Reshaping a nanobody against an HTH hxlR-type protein

The surface this nanobody covers combines helices, short stretches of strand and a loop, with charged and nonpolar side chains lying close together. It belongs to an HTH hxlR-type domain-containing protein from Pseudomonadota. Every structure and outcome here is a model's prediction, untested by experiment.

Target sequence: MDINLLVKLTARAWSLPILAHLNRGVPGRQAPLLAATGAGRTAFAASLAHLAQLGLLERNPGHGHPLRPEFRLTATGQEAAAMAARLIGTVSGTAQDALLRRSWTVPILALTGQPRRFSAIRSDLSPITDRALSVSLKQLEDHDWLRRDLDLSQRVPFPIYSAANLGAELNRAIGLEGG

Starting nanobody: QVQLQESGGGLVQAGGSLRLSCAASGSNIKHLDVGWYRQAPGKEREFVAGIIANVFINYADSVKGRFTISRDNAKNTVYLQMNSLKPEDTAVYYCAVDILDPSSDSYGDSDEGLYWGQGTQVTVSS

Computed backbone of the complex, before any changes:
Amino acid sequence: MDINLLVKLTARAWSLPILAHLNRGVPGRQAPLLAATGAGRTAFAASLAHLAQLGLLERNPGHGHPLRPEFRLTATGQEAAAMAARLIGTVSGTAQDALLRRSWTVPILALTGQPRRFSAIRSDLSPITDRALSVSLKQLEDHDWLRRDLDLSQRVPFPIYSAANLGAELNRAIGLEGG
Amino acid sequence: QVQLQESGGGLVQAGGSLRLSCAASGSNIKHLDVGWYRQAPGKEREFVAGIIANVFINYADSVKGRFTISRDNAKNTVYLQMNSLKPEDTAVYYCAVDILDPSSDSYGDSDEGLYWGQGTQVTVSS
């Protein structure tokens, strides 16, 4: 999975929880997945449709009721679901699991396995805005998932960011190639 | 409680067209799975078309290419455009919605838990 797919995947709040529950064997129907995720119906429907549009989820033909169709993971969807299950498992039992559902948390952690400055992170996460990146970096720093240091190698020092603590574990669980 | 009212049925010549409407009240169809069913004399009620999760559209094989389901969320209304009508399309047409109860495991293949309109008669003469 590359960073571009990961950014698209996390553009909806419930994409990762839906994938994680499917990986764990929850039936691929709306009612069981709503119950398992606890999502609101509008956000759930948006995330479900988004997974189908990304080619991660498809109708399971010949299964389910006409108004309650069964869905299944595609081959690419199975890989994404395994990653989602690893991410959810990493934060399981913490008070901080909701941070994982923020749209930029996972993409930022994917890119910060090595120290990165703001402009490098922004460049790889187009179309993120400076404000969205600043807010997201601060949230991750405040939860100790990201560490901010100063790079003194140039005349004007600048901040660098790297995944730390649970954020470092999450970075490893993502397993992003080329990141 | 959601209530559904169909309209637009009538008598039409074979090869003709009709558009059915289903006006909903008591709930926003934007959040519901919606569909059309029909029941011909002496037959069981059968599925015709549905819109699930706002984007997944299903048709019965017997109507594919001839019927189009759509909706207008601002009017809280579901439509069934029926083209190239045949005498075997003669039936009472029902609007149906699923309110998607998250406490339900599943109703499997049964129609349990669906909400239905009163139906509108469509008669296609040869």
């Amino acid at each position: 999975m590359d960073i571009n797919l990961l950014v698209k995947l996390t553009a909806r709040a419930w994409s990762l929880p839906i994938l994680a529950h499917l990986n764990r064997g929850v039936p691929g129907r709306q009612a069981p997945l709503l119950a398992a995720t606890g999502a609101g119906r509008t956000a759930f429907a948006a995330s479900l449709a988004h997974l189908a549009q990304l080619g991660l989820l498809e109708r399971n033909p010949g299964h389910g009721h006409p108004l309650r169709p069964e869905f299944r993971l595609t081959a690419t969807g199975q890989e994404a679901a395994a990653m989602a299950a690893r991410l959810i498992g990493t934060v399981s039992g913490t008070a901080q699991d909701a941070l994982l559902r923020r749209s930029w948390t996972v993409p930022i952690l994917a890119l910060t396995g090595q120290p990165r400055r703001f402009s490098a992170i922004r460049s790889d996460l187009s179309p993120i805005t400076d404000r969205a990146l600043s807010v997201s970096l601060k949230q991750l720093e405040d939860h100790d998932w990201l560490r901010r240091d100063l790079d003194l190698s140039q005349r004007v020092p600048f901040p660098i960011y790297s995944a730390a603590n649970l954020g470092a574990e999450l970075n490893r669980a993502i397993g992003l190639e080329g990141g | 409680q959601v209530q559904l009212q169909e309209s637009g049925g009538g008598l039409v010549q074979a090869g003709g067209s009709l558009r059915l409407s289903c006006a909903a009240s008591g709930s926003n169809i934007k959040h519901l799975d919606v569909g059309w069913y029909r029941q011909a004399p002496g037959k069981e009620r059968e599925f015709v078309a549905g819109i699930i999760a706002n984007v997944f559209i299903n048709y019965a094989d017997s109507v594919k290419g001839r019927f189009t389901i759509s909706r207008d969320n601002a009017k809280n209304t579901v439509y069934l455009q029926m083209n190239s009508l045949k005498p075997e399309d003669t039936a009472v047409y029902y609007c149906a919605v699923d309110i998607l109860d998250p406490s339900s495991d599943s109703y499997g293949d049964s129609d349990e838990g669906l909400y239905w309109g009163q139906g509108t008669q469509v008669t296609v003469s040869s």

Residues are numbered sequentially along each chain, without an antibody numbering scheme. Each candidate makes one or two swaps in the nanobody and is compared with the reference, the best design so far.

What happens when D98R reverses a charge in CDR3? Result: the swap is strongly disfavored by the calculation. The binder's D98 lies against target R68 and forms a salt bridge with it, while the arginine variant has no reliable pose. Replacing an attraction with two neighboring positive charges is the likely cause, and D98 stays.

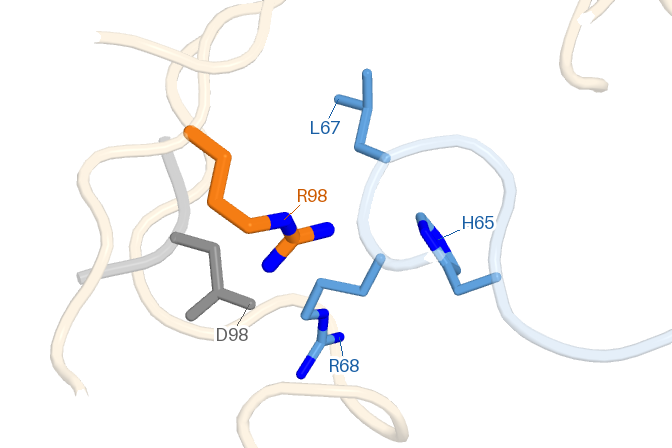
D98R near target H65, L67 and R68, with the old side chain gray, the new one orange and target residues blue. Here and below, any dashes link polar atoms that lie close in one sampled model; the text counts only contacts that most of the models share.

How does A53I in CDR2 fare? Result: predicted binding is improved. Alanine only grazes target Q30, L48 and A49, whereas isoleucine reaches L48 and F71, apparently filling spare nonpolar space. The binder's V55 also gains contact with target A52 and Q53, and its F56 with target E58, although binder H31 loses its hydrogen bond to target T42. This candidate becomes the reference.

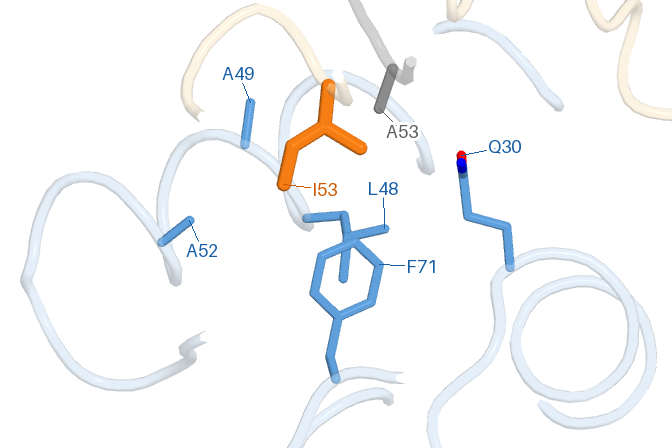
A53I with target Q30, L48, A49, A52 and F71.

What do S106T and S110N do together in CDR3? Result: the calculation disfavors the pair. Position 106 hardly reaches target R68 either way, and position 110 keeps its backbone hydrogen bonds to target H65 and R68. The binder's D109 even gains a salt bridge with target R29. The contacts do not explain the decline, and neither swap is kept.

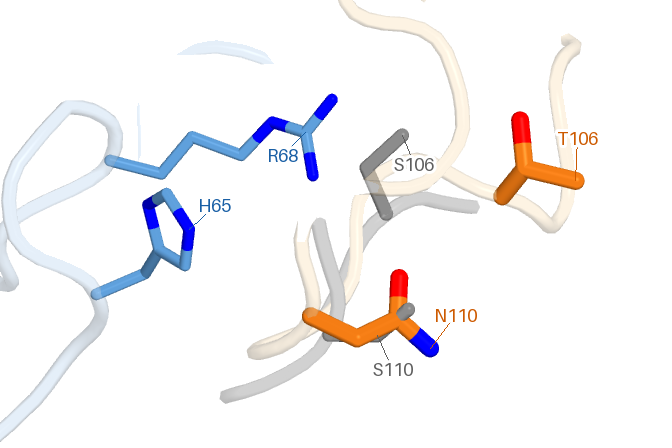
S106T and S110N with target H65 and R68.

What follows from L114Q, near the end of CDR3? Result: predicted binding is sharply reduced. Leucine rests against target L67 and R68, but with glutamine the model cannot place the binder confidently. A polar amide is probably a poor partner for L67, so the leucine remains.

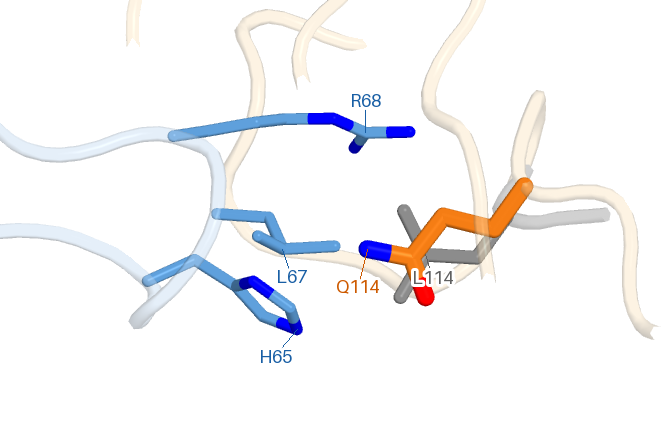
L114Q with target H65, L67 and R68.

How does the CDR3 swap S110L compare? Result: predicted binding is reduced. The backbone hydrogen bonds from position 110 to target H65 and R68 disappear, leaving leucine just brushing H65, and binder L100 loses contact with target F44. A bulkier residue may shift the loop. Serine stays.

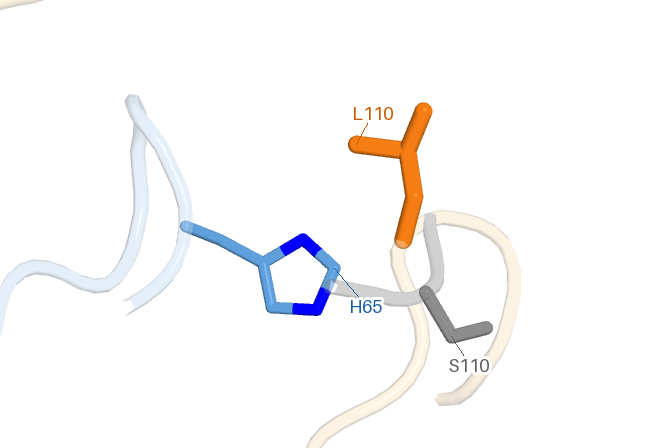
S110L with target H65.

What is the effect of L114T? Result: the calculation strongly disfavors it. As with glutamine, no dependable pose emerges. Threonine is shorter and more polar than leucine, and presumably cannot reproduce its packing against target L67 and R68. The reference stands.

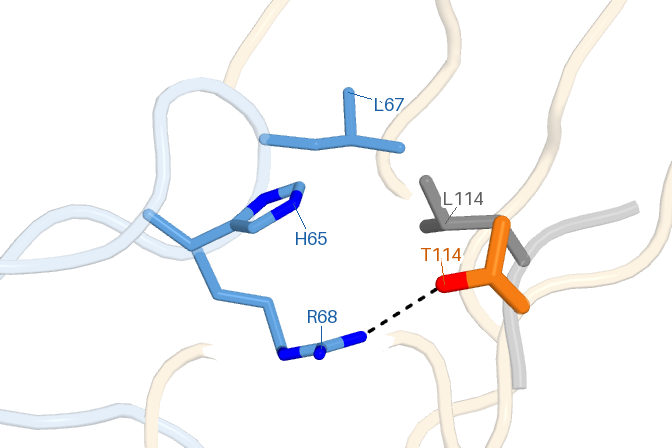
L114T with target H65, L67 and R68.

What does I52N do in CDR2? Result: predicted binding falls steeply. Isoleucine nestles against target L67, P69 and F71, and the asparagine variant has no convincing placement. These nonpolar neighbors would offer an amide little in return for the water it sheds. I52 is retained.

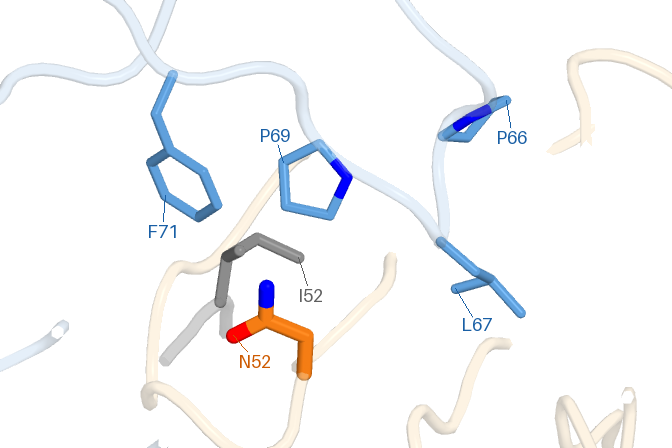
I52N with target P66, L67, P69 and F71.

How does the interface respond to D33W in CDR1? Result: this candidate is heavily disfavored by the calculation. Aspartate hydrogen-bonds to target Q30, while tryptophan leaves the pose uncertain. Its large ring probably crowds a space suited to a small polar group, and the swap is dropped.

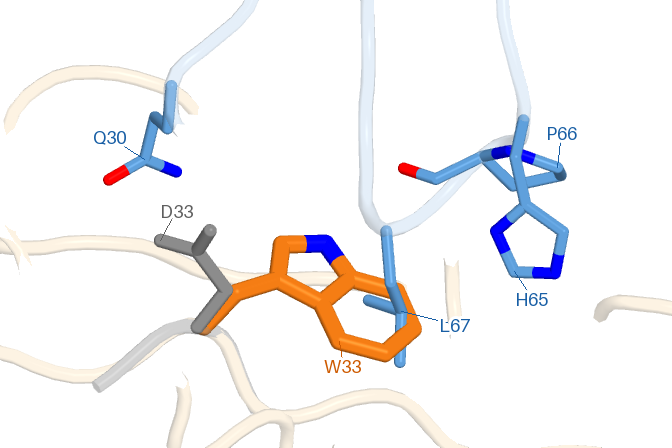
D33W laid onto the reference's pose, with target Q30, H65, P66 and L67.

What about V34D in CDR1 together with G50K in CDR2? Result: predicted binding is greatly reduced. Both original residues make only glancing contact with target L67, yet the variant has no trustworthy pose. New charges here might disturb the nanobody's fold or its fit around L67, though the two effects cannot be separated. Neither swap carries forward.

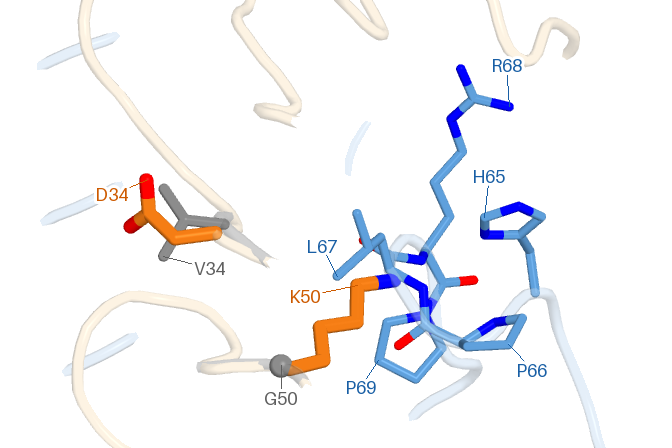
V34D and G50K laid onto the reference's pose, with target H65, P66, L67, R68 and P69.

What comes of N58D in CDR2? Result: the swap is favored by the calculation. Asparagine lies against target R59 and hydrogen-bonds to it, whereas aspartate forms a salt bridge. Adding a complementary charge with almost no change in shape plausibly explains the gain. The binder's G108 also picks up a backbone hydrogen bond to target R68. The new reference carries A53I and N58D.

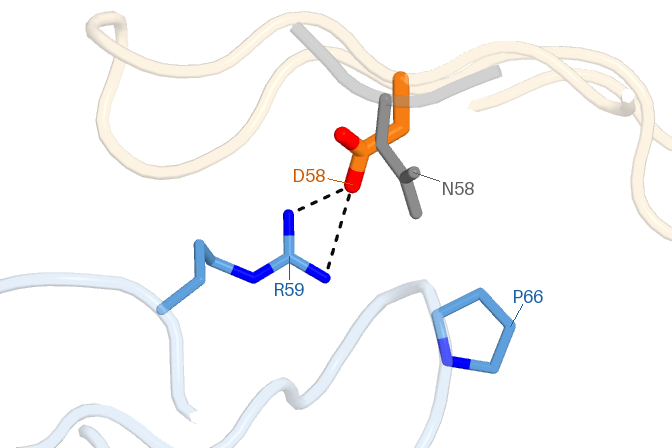
N58D with target R59 and P66.

Does D111N in CDR3 make a difference? Result: predicted binding is essentially unchanged. Both side chains hydrogen-bond to target H65, suggesting that the charge is dispensable here. Contacts between binder I52 and target F71, and between binder G108 and target R68, are lost without evident cost. The reference keeps D111.

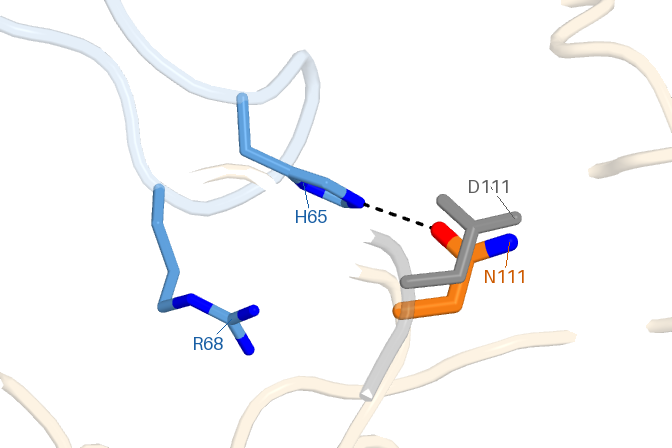
D111N with target H65 and R68.

How does L114T behave with N58D in place? Result: predicted binding is reduced, though less severely than before. This time there is a pose, in which threonine trades leucine's packing against target H65 and L67 for a hydrogen bond to R68. Binder H31 also loses contact with target A45, and binder I52 with target F71. The new bond seems a poor substitute for nonpolar contact, and L114 stays.

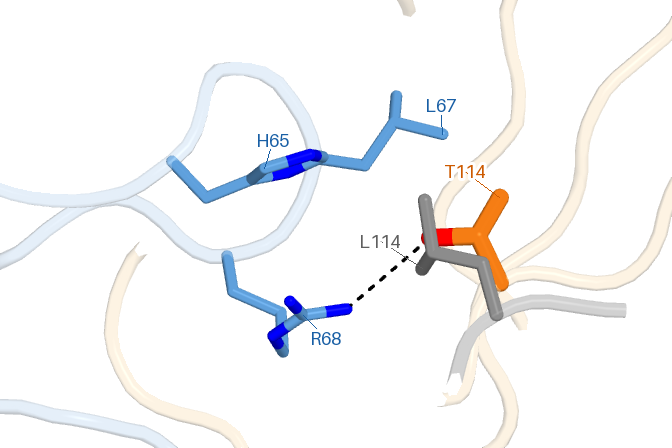
L114T with target H65, L67 and R68.

What does A96Y change at the base of CDR3? Result: the calculation disfavors it. Tyrosine presses against target L67, which alanine scarcely reaches, and binder Y107 and L114 gain contacts with target R29 and R68, respectively. However, binder I52 loses L67, while binder D98 loses its packing against R68 and binder G108 its hydrogen bond to that arginine. The ring appears to displace better interactions, so it is not kept.

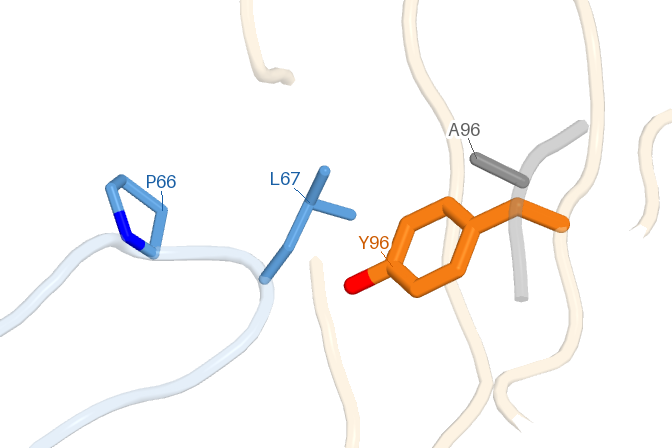
A96Y with target P66 and L67.

What happens with D33N in CDR1 and S104A in CDR3? Result: predicted binding is improved. N33 keeps the hydrogen bond to target Q30, adds one to the backbone of target L67, and sits against that leucine. Unlike a carboxylate, an amide can donate hydrogen bonds, which may help here. Position 104 stays peripheral, skimming target R68 instead of A31. Binder D98 gains contact with target L67, while binder L100 loses target L34. Neither swap is tested alone, so the credit belongs to the pair, and both enter the reference.

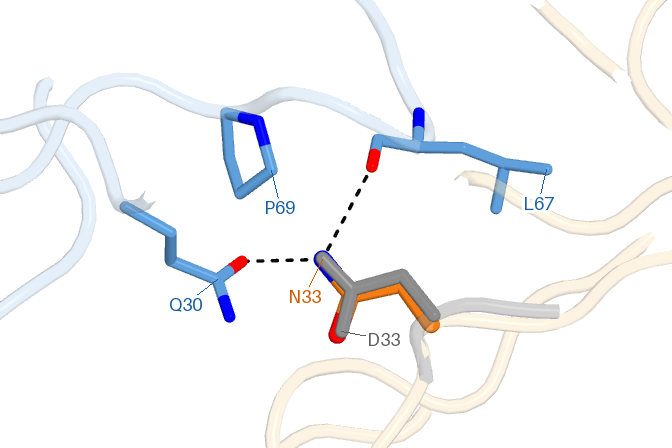
D33N with target Q30, L67 and P69.

How do H31Y in CDR1 and I57T in CDR2 fare? Result: the calculation shows no clear preference. Tyrosine covers target T42 and A45 much as histidine does, and position 57 has no lasting target contact in either form. Binder L100 regains target L34, while binder D98 loses target L67. The reference is unchanged.

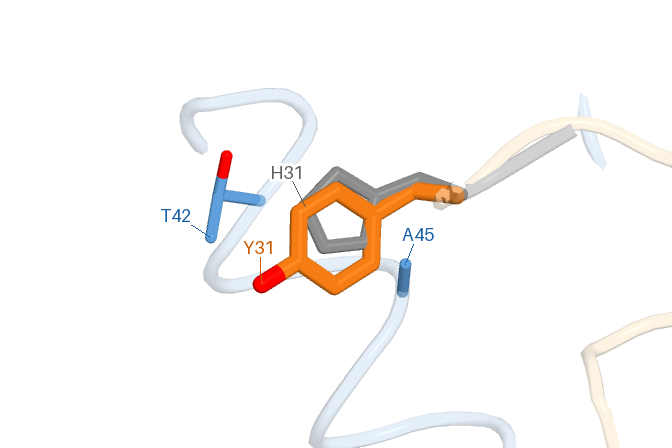
H31Y with target T42 and A45.

The best design overall carries D33N, A53I, N58D and S104A. The calculation favors it by a wide margin over the start and places its interface confidently.

Final nanobody: QVQLQESGGGLVQAGGSLRLSCAASGSNIKHLNVGWYRQAPGKEREFVAGIIINVFIDYADSVKGRFTISRDNAKNTVYLQMNSLKPEDTAVYYCAVDILDPSADSYGDSDEGLYWGQGTQVTVSS

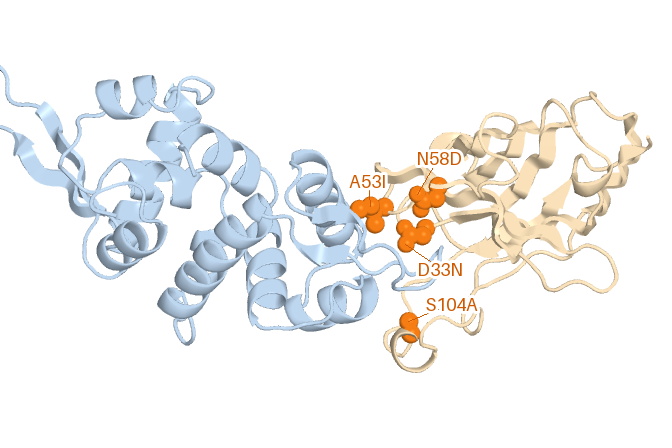
The final complex, with the target pale blue, the binder pale orange and side chains that differ from the start as orange spheres.

Against this target, the predictions favor nonpolar packing flanked by matching charges. Target L67 is the hub, surrounded by binder N33, Y37, I52, D98 and L114. Positions 52 and 114 call for hydrophobic side chains, and isoleucine at 53 extends the packing to target L48 and F71, alongside binder V55 and F56. Aspartates at binder positions 58 and 98 complement target R59 and R68. Position 33 appears to suit a compact hydrogen-bonding residue, with asparagine favored in combination with A104. Serine is preferred at 110, where the backbone bonds to target R68, while 111 accepts aspartate or asparagine.

The calculations argue against a positive charge at binder position 98, polar replacements at 52 or 114, large rings at 33 or 96, leucine at 110, and the paired charges at 34 and 50. Around target L67, they favor a new contact that leaves the existing packing in place.